The target is a bacterial RimJ/RimL family N-acetyltransferase.

Target sequence: MNIPELETERLRLRAWRDSDIEPYIEMCADEEIMRHLTGKPMTRQEGWRHAAYIIGHWQLRGYGHWALEHKESGLFAGRLGFFNPEDWPGFEIGWAISRPFWRQGLAEEGARRALAYAFEEMGREELISVINPENTASIALAEKLGERYQRDDEVFGHKVSIYGMSKRDWLAANKA

Starting binder: MTYAEQAENLFNSLVKQGKTEKEINKASLAFEKKLAEKFVKEGDREGIRELAKIQTKIAIKIEEYAAQ

Folding the sequences together gives this model.
């Protein structure tokens, strides 16, 4: 499988490496990161399985979340990309930044590059984000990227808000 | 001195010098880069695990410092 590598000014969006797994497990164990994703931190075993799930999604769908590398430091900075496993509400863009890299605009920077990839290279006509309604930071970012609220939904028994954007809207915003 | 102690000593020194949150974060990431390069080169997975914990601990300290 050929996983495309994308770059921004400060990030490399790349295939997962063995050296990413321990930082990802630590990220999954972080209560503040996980509060608005799964509701609680993961055990070490759960985090490892989730990494395997994300990596396996690439094999099963031909797309997925990249590992984020902060180019200046070479350190793992989180995950960002696309997600549509069985029974998901649609083709989703999502992100989770590791704590050392918060509040530096990296989620926005990476997401804008991924949007360009989805609409211009993958030929997607639309995409969504599945967001815990209490996750105001992710909602604000989704809106800043040009997504709009579409509906409420439920995923694995959890209430979520669906935000979305069409290729037409993305092209109009990025025509300049 | 452990790597965790070295990271904490660096943090404390920069706070004493009056450095900003951004300056402390940048310096901490540079120190962590050196450790990451060492552990990856050596194939030291337990070192990578220790470093991940150090990164989280120092990030929390920086957040607390910035909130004062």
């Amino acid at each position: 499988m050929n996983i495309p590598e994308l770059e921004t000014e400060r990030l490399r969006l790349r295939a997962w490496r063995d050296s990413d797994i321990e930082p990802y497990i630590e990220m999954c164990a972080d209560e503040e990161i996980m509060r608005h994703l799964t509701g609680k931190p993961m055990t070490r075993q759960e985090g490892w399985r989730h990494a395997a799930y994300i990596i396996g999604h690439w094999q099963l769908r031909g797309y997925g979340h990249w590992a984020l590398e902060h180019k200046e430091s070479g350190l793992f900075a989180g995950r960002l990309g696309f997600f549509n496993p069985e029974d998901w509400p649609g083709f989703e863009i999502g992100w989770a930044i590791s704590r050392p890299f918060w509040r530096q605009g990296l989620a926005e920077e990476g997401a804008r590059r991924a949007l360009a990839y989805a609409f211009e290279e993958m030929g997607r006509e639309e995409l969504i984000s599945v967001i815990n309604p209490e996750n105001t930071a992710s909602i604000a970012l989704a809106e800043k990227l040009g997504e709009r609220y579409q509906r409420d939904d439920e995923v694995f028994g959890h209430k979520v808000s669906i935000y979305g954007m069409s290729k037409r809207d993305w092209l109009a915003a990025n025509k300049a | 001195m452990t790597y965790a102690e070295q990271a904490e000593n660096l943090f404390n020194s920069l706070v004493k010098q009056g450095k900003t949150e951004k300056e402390i974060n940048k310096a901490s990431l540079a120190f962590e880069k050196k450790l990451a390069e060492k552990f990856v080169k050596e194939g030291d997975r337990e070192g990578i695990r220790e470093l991940a914990k150090i990164q989280t601990k120092i990030a929390i300290k920086i957040e607390e410092y910035a909130a004062q």

All structures and binding outcomes here are computed predictions, and none comes from an experiment.

The first design, Val40Ala/Arg45Lys/Arg49Trp, is predicted to bind far worse than the starting binder. Originally, Val40 on binder helix 2 grazes target Ser19. On helix 3, Arg45 forms a salt bridge with target Asp18, and Arg49 lies against target Glu22 and Arg44. The mutant cannot be placed reliably, so contacts do not reveal which mutation is responsible.

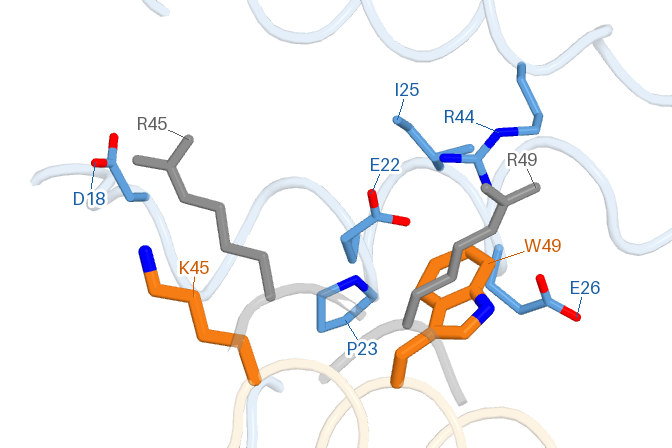
Arg49Trp and Arg45Lys near target Asp18, Glu22 and Arg44, with old side chains gray, new ones orange and target residues blue. Throughout, dashed lines are the polar contacts of just the one model drawn; the text counts only contacts that most of the models share.

Glu21Val/Asn25Asp/Arg45Glu is also expected to be a much weaker binder, with no dependable bound structure. It removes the binder's half of the salt bridges from Glu21 to target Arg103 and from Arg45 to target Asp18. Glu45 may also repel that aspartate. The starting binder remains the working design.

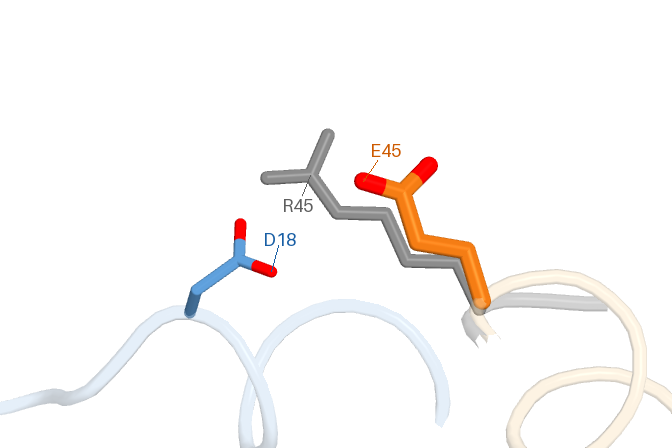
Arg45Glu beside target Asp18, with the variant superimposed on the earlier pose.

With Ala36Tyr/Lys53Arg/Thr56Ser, the modelled interaction gets stronger. Ala36 on helix 2 hardly reaches target Leu75, whereas tyrosine rests against it and hydrogen-bonds to target Ser19. On helix 3, position 53 gives up a salt bridge and position 56 a hydrogen bond, both to target Glu26. The tyrosine's ring and hydroxyl plausibly outweigh these losses. All three mutations enter the working design.

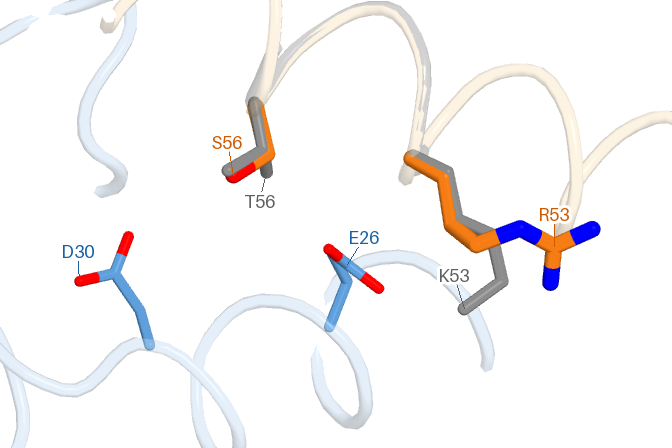
Thr56Ser and Lys53Arg with target Glu26 and Asp30.

Ile48Met/Ala52Gly, on helix 3, is predicted to destabilize the complex greatly. Methionine keeps isoleucine's contact with target Pro23 but trades target Ser19 for Glu22. Glycine loses most of alanine's packing against target Glu26 and may also loosen the helix. Neither mutation is kept.

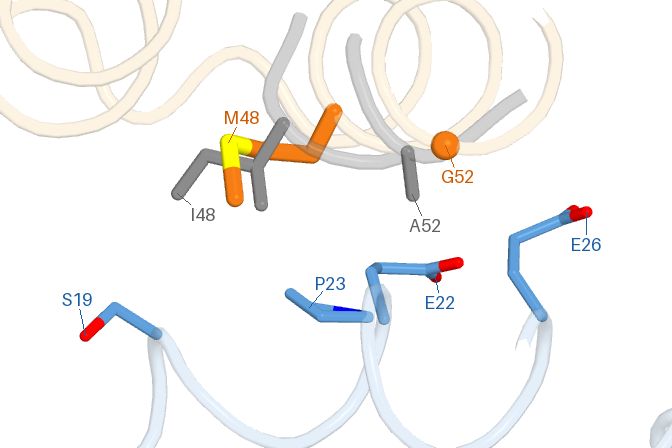
Ile48Met and Ala52Gly opposite target Ser19, Glu22, Pro23 and Glu26.

Arg45Lys/Arg53Lys is predicted to be tolerated, with little change either way. Lys45 preserves the salt bridge to target Asp18 while losing arginine's packing against target Glu22, and either residue at 53 only brushes target Glu26. A positive charge appears sufficient at 45 here. The working design retains its arginines.

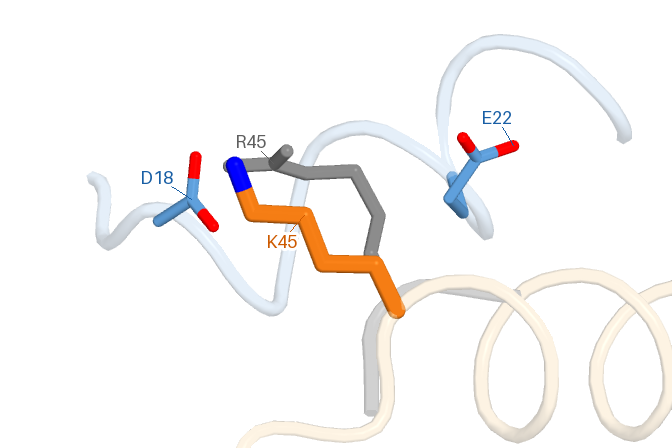
Arg45Lys with target Asp18 and Glu22.

Asn25Arg/Ala52Tyr is expected to be a stronger binder. Where Ala52 touches only target Glu26, tyrosine spreads across target Pro23, Glu26, Met27, Ser98 and Pro100 and hydrogen-bonds to the backbone of target Arg99. It seems to fill room between a helix and a loop that alanine leaves empty. On helix 2, Arg25 settles against target Gln104, which asparagine scarcely reaches, and may share the credit. Binder Arg53 gains a salt bridge to target Glu26, while binder Glu21 loses its bridge to target Arg103. This becomes the working design.

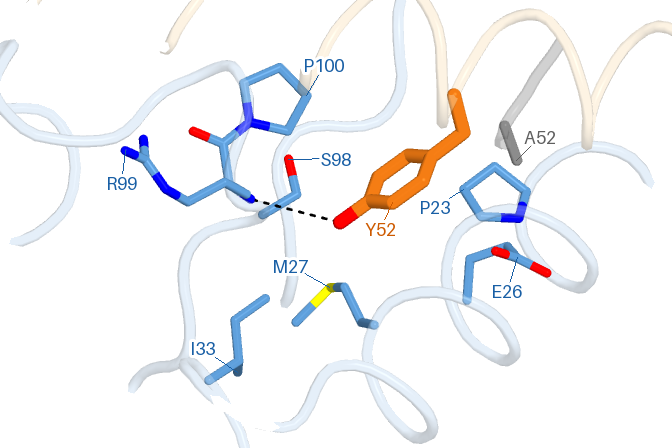
Ala52Tyr among target Pro23, Glu26, Met27, Ser98, Arg99 and Pro100.

The modelled interaction gets weaker with Lys26His/Leu29Tyr/Tyr36Gln, all on helix 2. His26 gains a hydrogen bond to target Glu72, and Tyr29 adds packing and a hydrogen bond to target Gln104. Gln36, however, loses the tyrosine's hold on target Ser19 and Gly74, and binder Lys33 and Tyr52 lose their hydrogen bonds to the target backbone. The new contacts apparently fail to compensate, and the design is set aside.

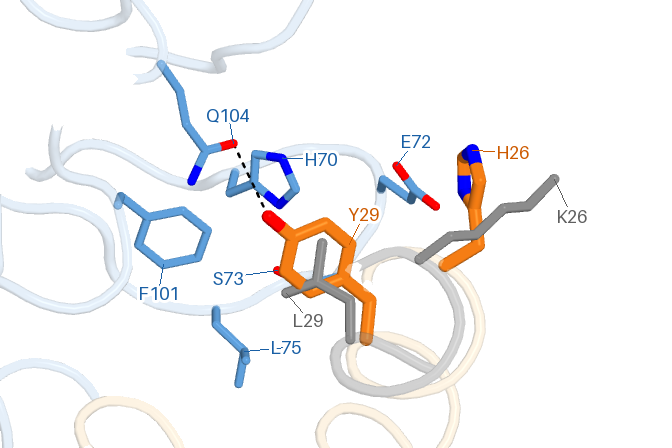
Leu29Tyr and Lys26His near target His70, Glu72, Ser73, Phe101 and Gln104.

Lys26Arg/Lys33Arg is predicted to be highly damaging, although both mutations conserve charge. Arg26 gains a salt bridge to target Glu72. Arg33 still lies against target Ser73 but lacks lysine's hydrogen bond to the backbone of target Glu72. The broad guanidinium group may fit poorly where a compact amino group meets this loop.

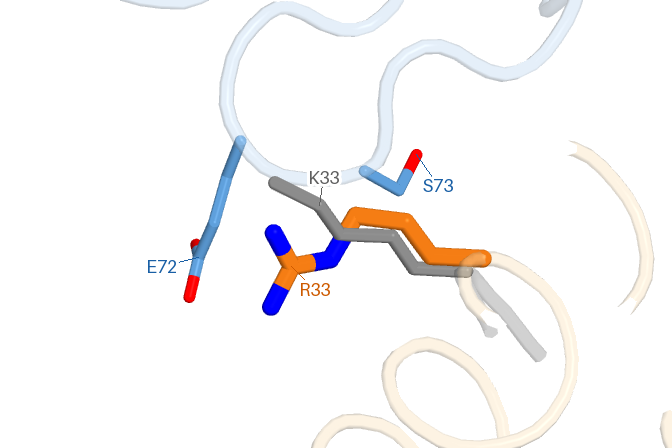
Lys33Arg beside target Glu72 and Ser73.

Lys33Asp/Arg53Tyr/Ser56Ala is predicted to bind far worse than the working design, and its placement is uncertain. The Asp33 side chain cannot donate lysine's hydrogen bond to the target Glu72 backbone, and Tyr53 cannot form a salt bridge with target Glu26. Either loss could contribute, while binder Ser56 has only marginal contacts to lose.

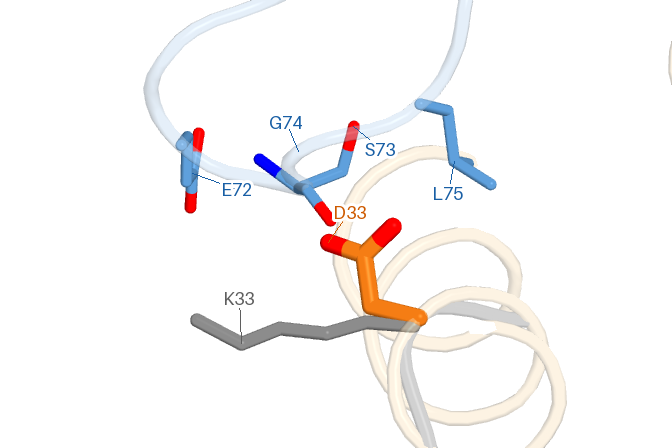
Lys33Asp, overlaid on the earlier pose, with target Glu72, Ser73, Gly74 and Leu75.

A much weaker binder is expected from Tyr36Ile/Glu63Gln. Isoleucine offers no hydroxyl to target Ser19 and only skims target Leu75. Near the end of helix 3, Glu63 forms salt bridges with target Arg99 and Arg103, whereas neutral glutamine manages just a hydrogen bond to the former. Both losses probably matter.

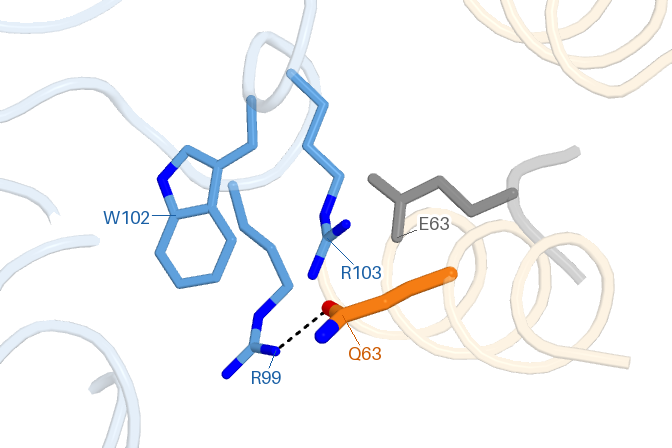
Glu63Gln with target Arg99, Trp102 and Arg103.

Lys26Glu/Arg53Leu/Glu63Asp leaves the modelled interaction about as strong as before. Asp63, though shorter, keeps both salt bridges, suggesting that charge matters more than length there. Binder position 26 goes from slight contact to no lasting contact. Leu53 rests against target Glu26, and binder Arg49 takes over the salt bridge to it, perhaps cushioning the change. The working design stays as it is.

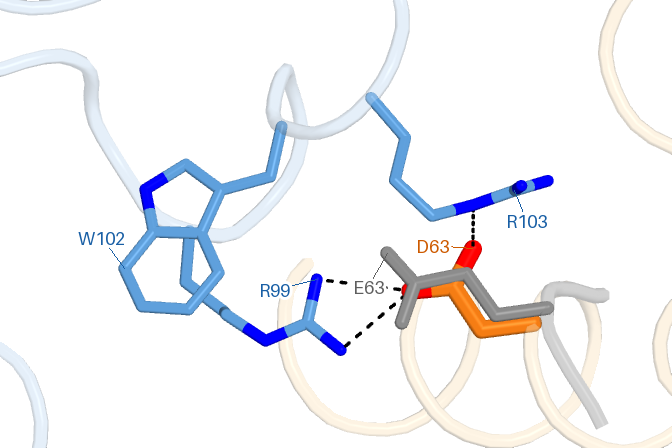
Glu63Asp with target Arg99, Trp102 and Arg103.

Lys33Thr/Arg45Lys is predicted to destabilize the complex severely. Threonine touches target Ser73 but makes no hydrogen bond to the target Glu72 backbone, and binder Tyr36 loses its bond to target Ser19. Because Lys45 still pairs with target Asp18 and is tolerated in an earlier design, the mutation at 33 is the likelier cause.

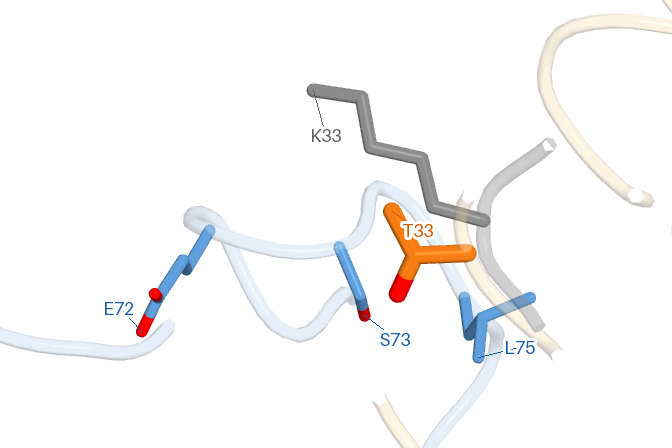
Lys33Thr near target Glu72, Ser73 and Leu75.

With Arg25His/Val40Asn/Glu63Gln, the modelled interaction gets much weaker. His25 exchanges packing against target Gln104 for a hydrogen bond to the target Pro100 backbone, and Asn40 loses a faint contact with target Ser19. Gln63 again replaces its salt bridges with a hydrogen bond to target Arg99, which points to the missing charge without proving it responsible.

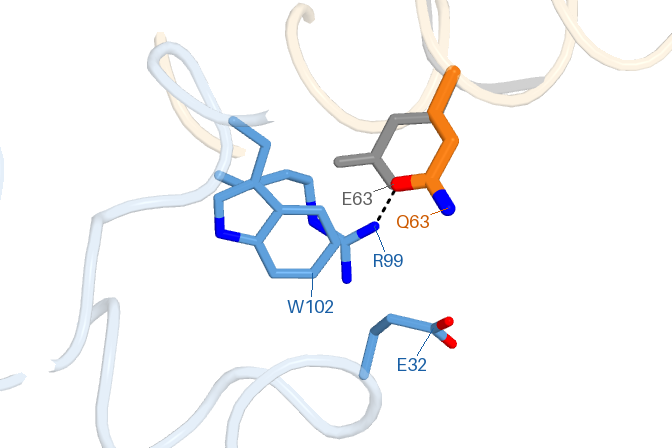
Glu63Gln near target Glu32, Arg99 and Trp102, with the old binder superimposed on the new pose.

Arg45His/Tyr52Phe/Ser56Ala is predicted to be very damaging. His45 makes a hydrogen bond to target Asp18 in place of a salt bridge. Phe52 stays against target Pro23 and Glu26 and picks up target Leu75, but loses target Met27 and the Ser98 to Pro100 stretch, including the backbone hydrogen bond. The tyrosine hydroxyl may therefore hold the ring against that loop. Ala56 gains contact with target Glu26, evidently too little to compensate.

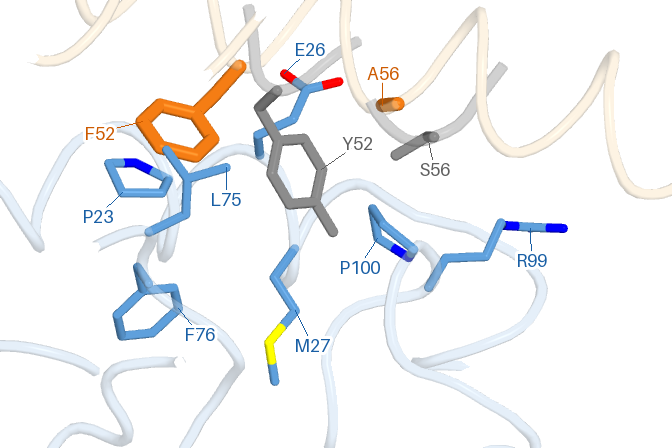
Tyr52Phe and Ser56Ala among target Pro23, Glu26, Met27, Leu75, Arg99 and Pro100.

Arg45Tyr/Glu63Asn is predicted to bind much worse. Tyr45 keeps the packing against target Glu22 but loses the salt bridge to target Asp18, while Asn63 retains only a glancing contact with target Arg103. Binder Tyr52 also loses its bond to the target Arg99 backbone, so neutralizing these distant charges may unsettle the helix between them.

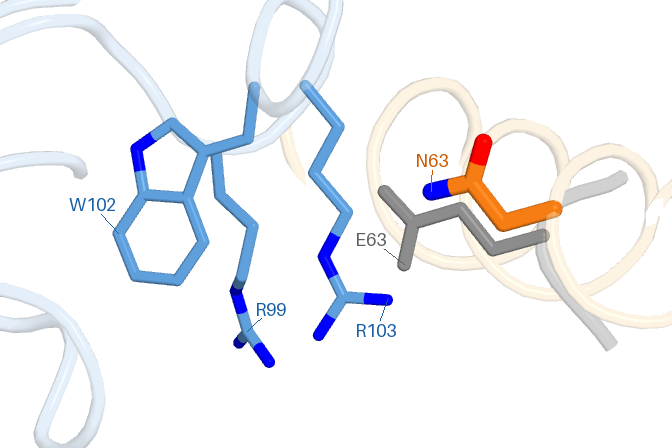
Glu63Asn with target Arg99, Trp102 and Arg103.

The best design overall is the sixth, carrying Asn25Arg/Ala36Tyr/Ala52Tyr/Lys53Arg/Thr56Ser. It is predicted to bind far better than the starting binder, and its interface is modelled with confidence.

Final sequence: MTYAEQAENLFNSLVKQGKTEKEIRKASLAFEKKLYEKFVKEGDREGIRELYRIQSKIAIKIEEYAAQ

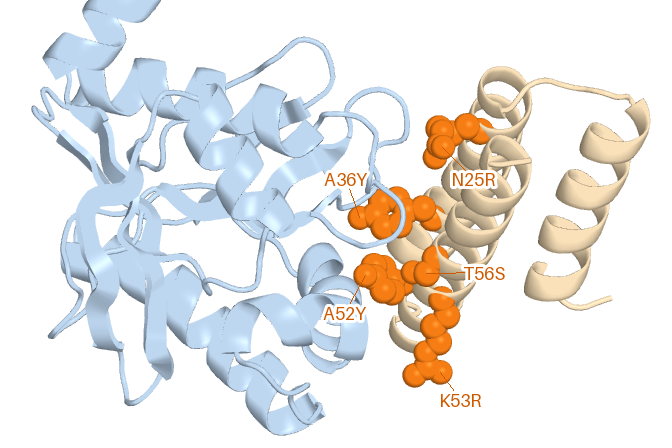
The whole final complex, with the target pale blue, the binder pale orange and side chains that differ from the start as orange spheres.

Since every design combines mutations, the preferences of single positions remain inferences. The predictions favor tyrosine at binder positions 36 and 52, where it combines packing with a hydrogen bond, to target Ser19 and the target Arg99 backbone respectively. They favor lysine at 33 for the target Glu72 backbone, arginine or lysine at 45 for target Asp18, and glutamate or aspartate at 63 for target Arg99 and Arg103. Binder Leu29 and Ile48 supply supporting packing, while positions 26 and 53 accept some variety. The predictions argue against replacing Lys33 or either tyrosine, even with a close relative, and against removing the charge at 45 or 63.